Editing a minibinder against a histidine phosphatase family protein

The target is a histidine phosphatase family protein from the Patescibacteria group.

Target sequence: MTTIYICRHGAYENPQKVFHGRLPGFPLSQIGKTQARKLSLALKSKPIAAIYSSPLTRAYQTAEIIARPHKLKITQDDRLMDVSTPLQGKPLTLIFKIEGNFYQEKYIKKGGERLGQVFTRIKETVDDILQKHAGFEVVVVTHGDLIMSFKSMLLDGKLPKYYPYVSDYVAQGVGYKLVFNGHKFSHLSPIFS

Starting binder: MKKKLTKEQKKKNKEVAKEAIEILRKRPKKPLAKFMLDAFANSEQDKPVEKILKEEIDKKFKK

The predicted pose of the binder on its target:
């Protein structure tokens, strides 16, 4: 059995109220640091063999806080980055007007990712982890739509059109314990009960 | 002691929240309201604006 703790980064500073996307900056806020410390406490006693993170500052800083008790280096993986979209840097009010649906064809035509591509890269990352760390426990720190697309495929076998409409969207500083038998998904549970 | 938001940052936060309320008035959807509230729940500096937005959402979605 291989275990993956897949976590969403903590809350972050956004004084300009723009859509962060893959832009540099957006460090953890004090709220975000507190969330990351709660994750760290929940994972402190687990025999973590490796920690993978998105290179984006908010995710990497969350992973640093989780890593401290384990004395592990963090493996950065670009496949764990947030959705690539031409909407990054746009005002949050524009994102509200489109109800968070940056998967529309007009944005895809400008180079934005499809949700299926987001799933594909988190699936590839997870498969590599399952191969490399078979029988161990691993932490992955990433972004909401990566976690949600992977969860949707594991539980529902399909992807929705987009996500930011659902009450069960993974909260910042929260995550899931995923258990696999080889590459076969076994079960999912929240990291916090 | 930490410095409070600058006058310009406070004005920006207020303008963004006001526009969010107008968007929600035209599209009164609870998931959209939650998405907006979450956008103002990231930092201690968001709290005054989060309070205003929550009050308007509660009025709109009474029960």
């Amino acid at each position: 059995m291989t275990t993956i703790y897949i976590c969403r980064h903590g809350a972050y500073e956004n004084p300009q109220k723009v859509f962060h996307g893959r832009l540099p900056g957006f460090p953890l806020s004090q709220i975000g640091k507190t969330q990351a410390r709660k994750l760290s406490l929940a994972l402190k006693s687990k025999p973590i063999a490796a920690i993978y993170s998105s290179p984006l500052t908010r995710a990497y800083q969350t992973a640093e806080i989780i890593a401290r008790p384990h004395k592990l280096k963090i493996t950065q993986d670009d496949r764990l980055m947030d959705v690539s979209t031409p909407l990054q840097g746009k005002p949050l009010t524009l994102i509200f007007k489109i109800e968070g649906n940056f998967y529309q064809e007009k944005y895809i035509k400008k180079g934005g990712e499809r949700l299926g591509q987001v799933f594909t890269r988190i699936k590839e990352t997870v498969d590599d982890i399952l191969q490399k760390h078979a029988g161990f426990e691993v932490v992955v720190v990433t972004h909401g739509d990566l976690i949600m697309s992977f969860k949707s495929m594991l539980l529902d076998g399909k992807l929705p059109k987009y996500y930011p409409y659902v009450s069960d969207y993974v909260a910042q500083g929260v995550g899931y314990k995923l258990v696999f038998n080889g590459h076969k998904f076994s079960h999912l549970s929240p990291i916090f009960s | 002691m930490k410095k409070k938001l600058t006058k310009e940052q406070k004005k920006k936060n207020k303008e963004v929240a006001k526009e969010a309320i107008e968007i929600l008035r035209k599209r009164p959807k609870k998931p959209l309201a939650k998405f907006m509230l979450d956008a103002f729940a990231n930092s201690e500096q968001d709290k005054p604006v989060e309070k205003i937005l929550k009050e308007e959402i509660d009025k709109k979605f009474k029960k």

All structures and outcomes here were predicted by computation, and none was measured in a laboratory.

Step 1. The starting binder, the first reference, received I23Y, F35Y and S43I. I23 had rested on target T93, F96 and K97, F35 on I95, F96, G100 and P164, and S43 had hydrogen-bonded to E13. The predicted effect was strongly negative. No reliable binding mode emerged, perhaps because the tyrosines crowded target F96.

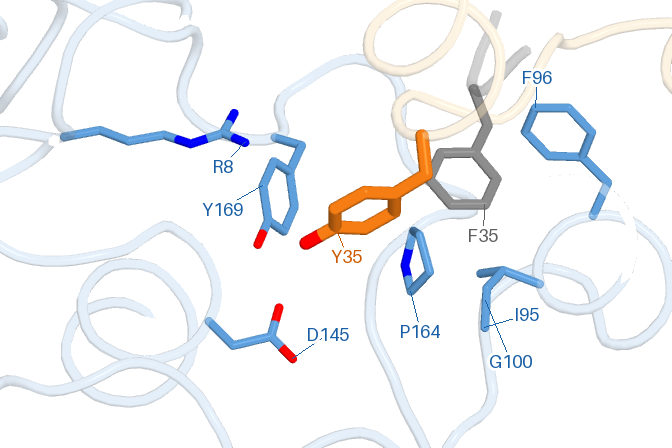
F35Y overlaid on the reference pose near target I95, F96 and P164, with the old side chain gray, the new one orange and target residues blue. The close-ups each come from a single predicted structure, whose polar contacts are dashed; a bond that most other predictions lack is treated as absent in the text.

Step 2. V16L lengthened a side chain lying against target K17, while R27Y replaced an arginine that bound target E99 and the K97 backbone. The pair ranked worse. L16 additionally reached target T93, but Y27 found no stable partner, so losing arginine's charge and hydrogen bond probably outweighed the extra packing.

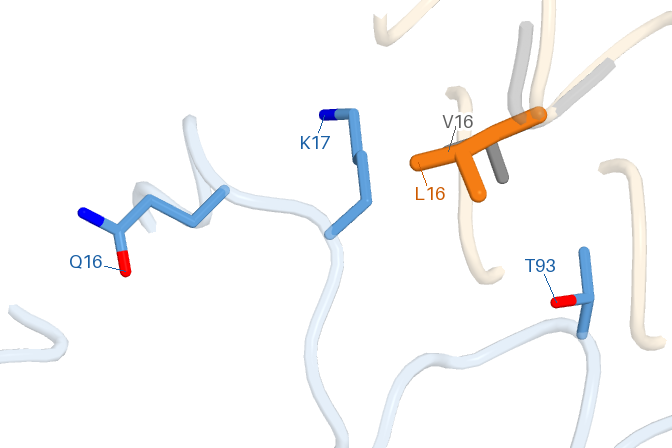
V16L beside target Q16, K17 and T93.

Step 3. D38E and N42Q each added a methylene. D38, in helix 2, had no lasting contact; loop residue N42 met target A11, Y12, S29 and Q172. The edits were predicted to be beneficial and became part of the reference. E38 formed a salt bridge with target R8, hydrogen-bonded to Y165 and packed against Y165 and Q172. Q42 kept the old partners and added a hydrogen bond to the target's Y12 backbone. Extra reach plausibly helped at both sites.

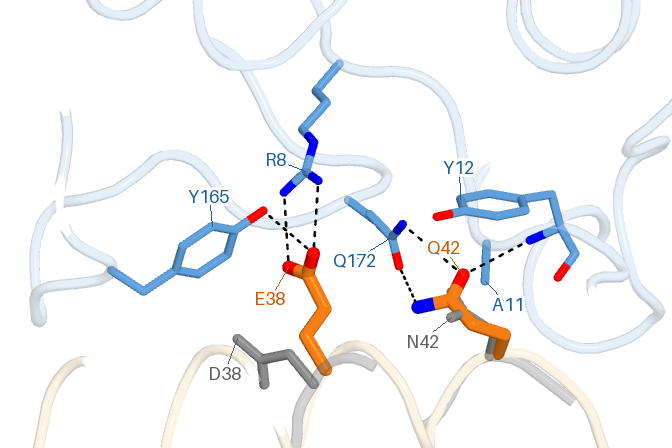
D38E and N42Q with target R8, A11, Y12, Y165 and Q172.

Step 4. L5W and E44V altered peripheral residues that only grazed target P15 and I31, respectively. This was computed to be highly unfavorable, leaving the binder's placement uncertain. Such faint contacts do not explain the result.

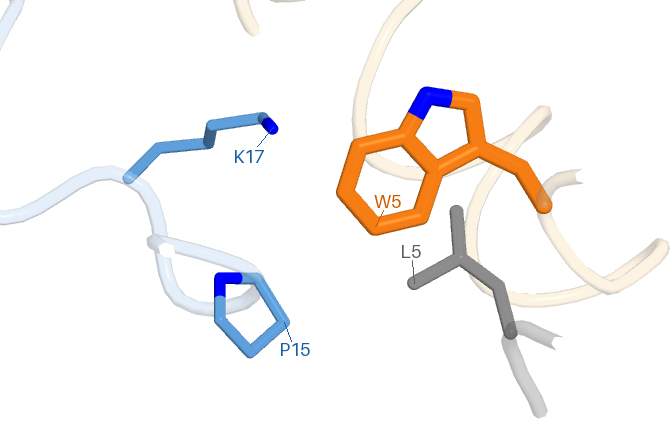
L5W near target P15 and K17.

Step 5. P31W, M36G and Q42Y came together. P31 had lain against target Y165 and V166, M36 against F96, and Q42 had hydrogen-bonded to Y12, S29 and Q172. The variant ranked far worse and could not be placed reliably. Glycine may have loosened helix 2 and removed packing, while either new aromatic could have been too bulky.

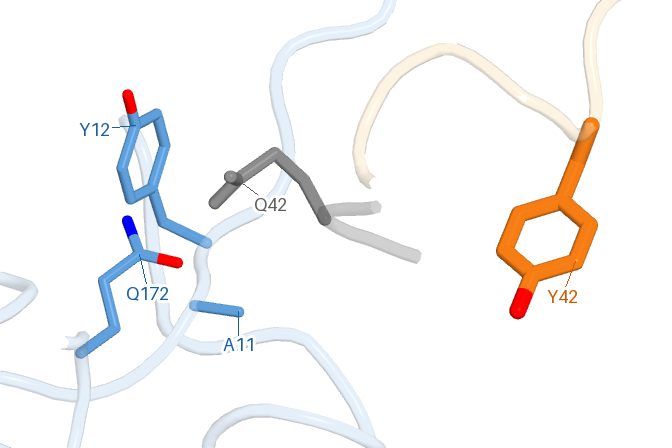
Q42Y overlaid on the reference pose beside target A11, Y12 and Q172.

Step 6. I23R and A39L changed two residues touching target F96, and A41D one that brushed target A11 and I31. The combination was predicted to be very harmful, with no dependable complex. Charge at 23 or bulk at 39 may have disrupted the nonpolar packing around that ring.

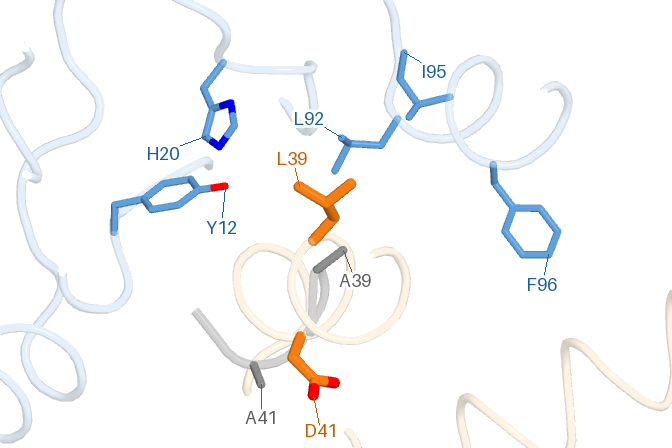
A39L and A41D with target Y12, H20, L92, I95 and F96.

Step 7. E19W, K29R and D46M edited the side chains forming salt bridges with target K97, E99 and K17, respectively. The predicted effect was sharply negative. R29 preserved its bridge, but W19 and M46 merely packed on target T93 and K17, and binder F40 lost K17. Greasy contact apparently substituted poorly for charge pairing with these lysines.

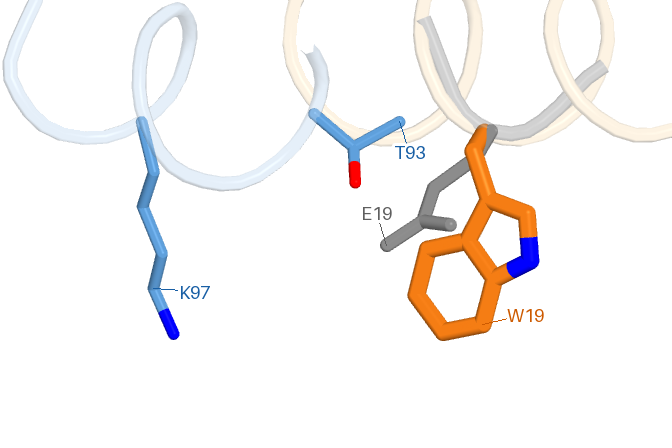
E19W beside target T93 and K97.

Step 8. E38M replaced the glutamate bound to target R8 and Y165, and A39P the alanine against target F96. Together they were predicted to be severely deleterious. The binder shifted: M38 touched target R8 and Q172 without polar bonds, P39 met L92, and binder E19 and R27 lost their bonds to K97. Both the missing carboxylate and proline's distortion of the helix could have contributed.

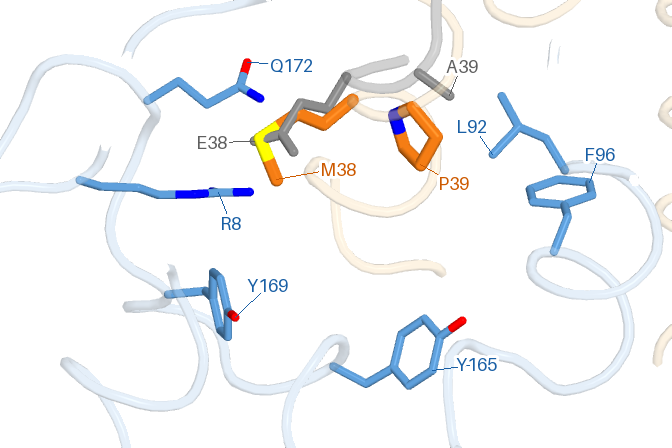
E38M and A39P with target R8, L92, F96, Y165 and Q172.

Step 9. K12L and E44Y changed residues that skimmed target P15, Q16 and I31, while F35Y added a hydroxyl to the ring against target I95, F96 and Y165. The design ranked much worse, without a trustworthy binding mode. F35Y was shared with step 1, suggesting that the hydroxyl fitted poorly, though it was never tested alone.

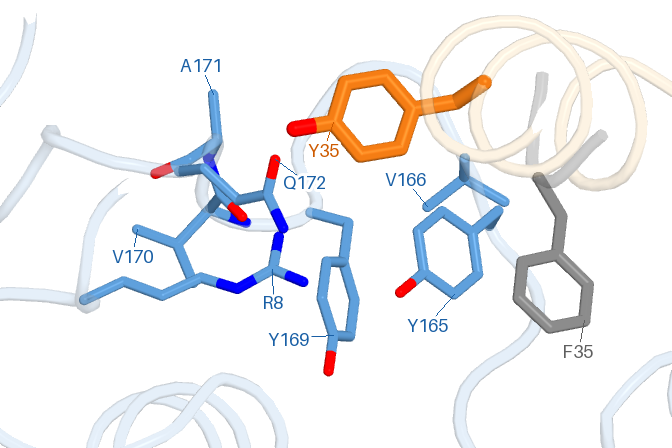
F35Y overlaid on the reference pose near target R8, Y165, V166 and Y169.

Step 10. The edits were N13T, F35L and K47R. N13 had grazed target K17, F35 had contacted I95, F96 and Y165, and K47 had no regular partner. The set was computed to be favorable and was carried into the reference. T13 settled against target K17, L35 kept F96 and Y165 but released I95, and R47 remained unengaged. Leucine may have fitted more easily, or threonine's packing may have helped.

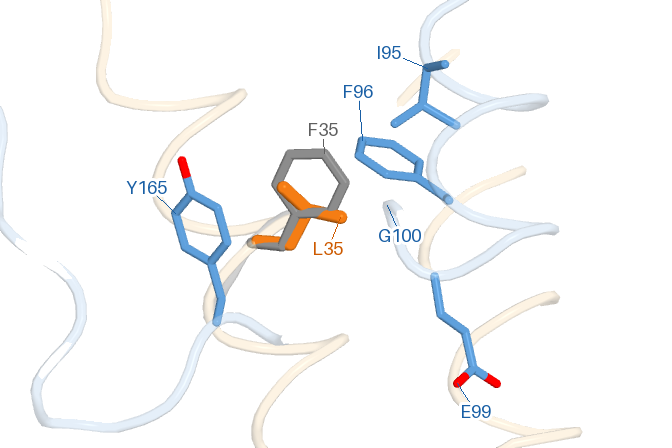
F35L among target I95, F96, E99, G100 and Y165.

Step 11. K12I, K30R and L32M were combined. K12 had touched target Q16, K30 nothing consistently, and L32 both F96 and E99. This was predicted to be harmful. I12 added target K17, but M32 lost E99, and the binder's E19, I23 and P31 lost contacts with K97, F96 and Y165, respectively. Leucine's shape may have helped seat the neighboring residues.

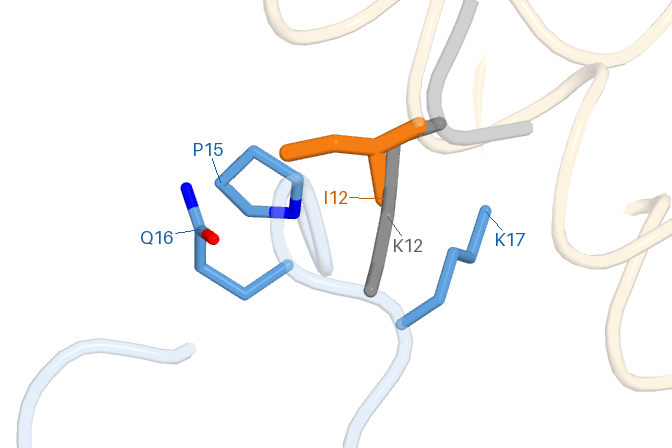
K12I beside target P15, Q16 and K17.

Step 12. M36I altered a contact with target F96, and S43T a serine that now only brushed target E13, S29 and I31. The pair was predicted to be neutral, and the reference stayed. I36 still met target F96 and T43 packed on E13, so both sites seemed to tolerate conservative changes.

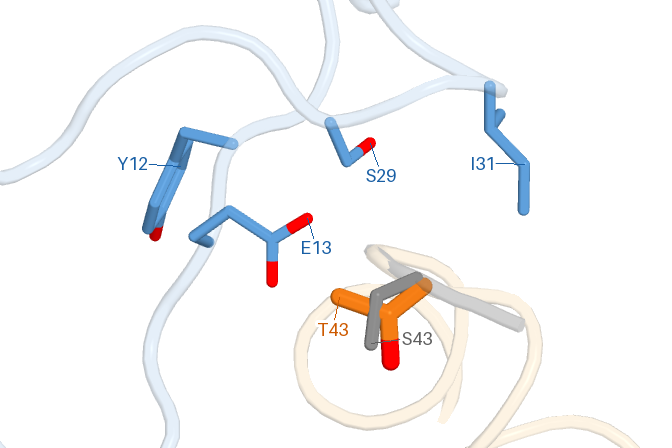
S43T with target Y12, E13, S29 and I31.

Step 13. V16L, P31Y and L35I changed residues resting, respectively, on target K17, on P164 through V166, and on F96 and Y165. The outcome was computed to be very unfavorable, with no settled placement. As in step 5, an aromatic at 31 may have been too large, although isoleucine's branching at 35 could also have interfered.

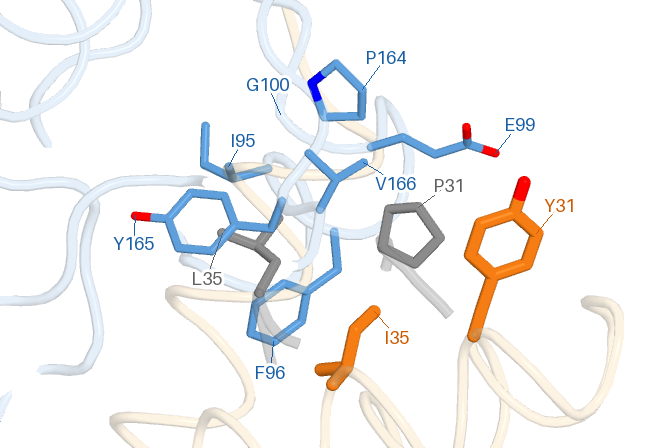
P31Y and L35I overlaid on the reference pose near target F96, P164, Y165 and V166.

Step 14. K29V and D46S replaced the salt-bridge partners of target E99 and K17. The predicted effect was negative. Both short, uncharged replacements scarcely reached those residues, and binder R27 packed on E99 but lost its hydrogen bond to K97. The missing charge pairs were the likely cost.

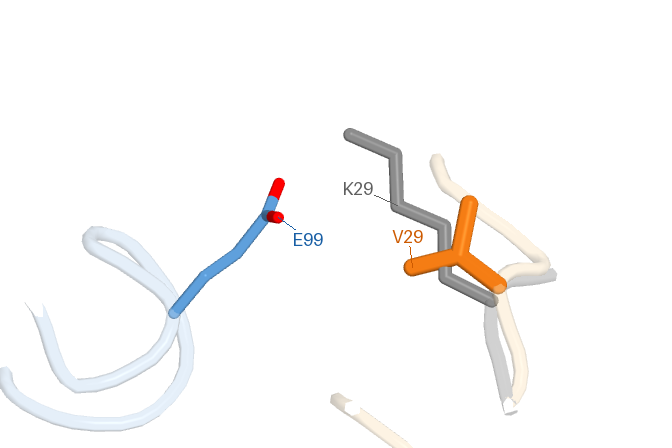
K29V near target E99.

Step 15. I23V trimmed a side chain against target F96 and K97, and A39E enlarged another against F96. The variant ranked worse. V23 kept its partners, and E39 hydrogen-bonded to target Y12 and packed on L92 and F96, but binder Q42 lost A11. New hydrogen bonds, including those from binder E19 and S43, perhaps could not repay placing a charge beside nonpolar residues.

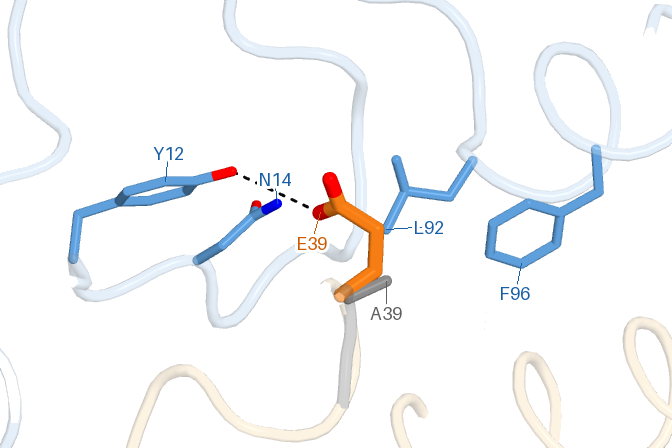
A39E with target Y12, N14, L92 and F96.

Step 16. T13I and D46I changed residues that packed and paired, respectively, with target K17, while E38D shortened the link to target R8 and Y165. These edits were predicted to be strongly deleterious, and no reliable complex formed. Aspartate at 38 had made no lasting contact originally, so lost reach probably compounded the lost charge at 46.

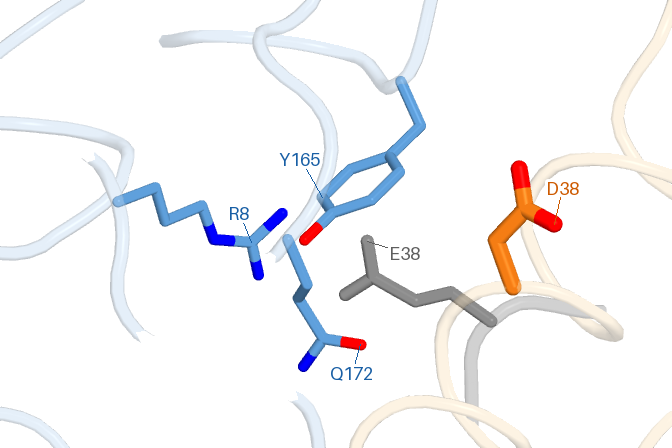
E38D overlaid on the reference pose with target R8, Y165 and Q172.

The best design was the reference from step 10, carrying N13T, F35L, D38E, N42Q and K47R. It ranked far better than the start, with a confidently predicted interface.

Final binder: MKKKLTKEQKKKTKEVAKEAIEILRKRPKKPLAKLMLEAFAQSEQDRPVEKILKEEIDKKFKK

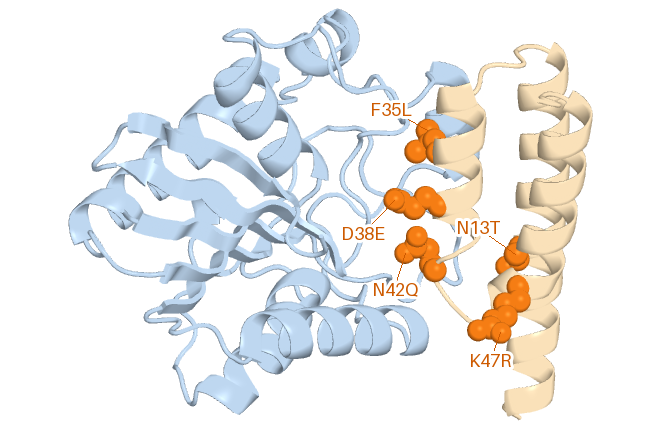
The final complex, with the target pale blue, the binder pale orange and the side chains that differ from the start as orange spheres.

The predictions favored nonpolar packing around target F96, supplied by binder A20, I23, L32, L35, M36, A39 and F40, with isoleucine also tolerated at 36. Around this core they favored complementary charges: binder E19 for target K97, R27 and K29 for E99, D46 for K17, and E38 for R8. Long polar side chains suited binder positions 38 and 42, reaching target Y165, Y12 and Q172, while compact T13, V16 and P31 suited the surfaces at target K17 and Y165.

They disfavored uncharged replacements for the salt bridges, aromatics at binder position 31, tyrosine at 35, larger or charged residues at 39, and glycine or proline inside helix 2. Because every step combined edits, these preferences for individual positions remain inferences.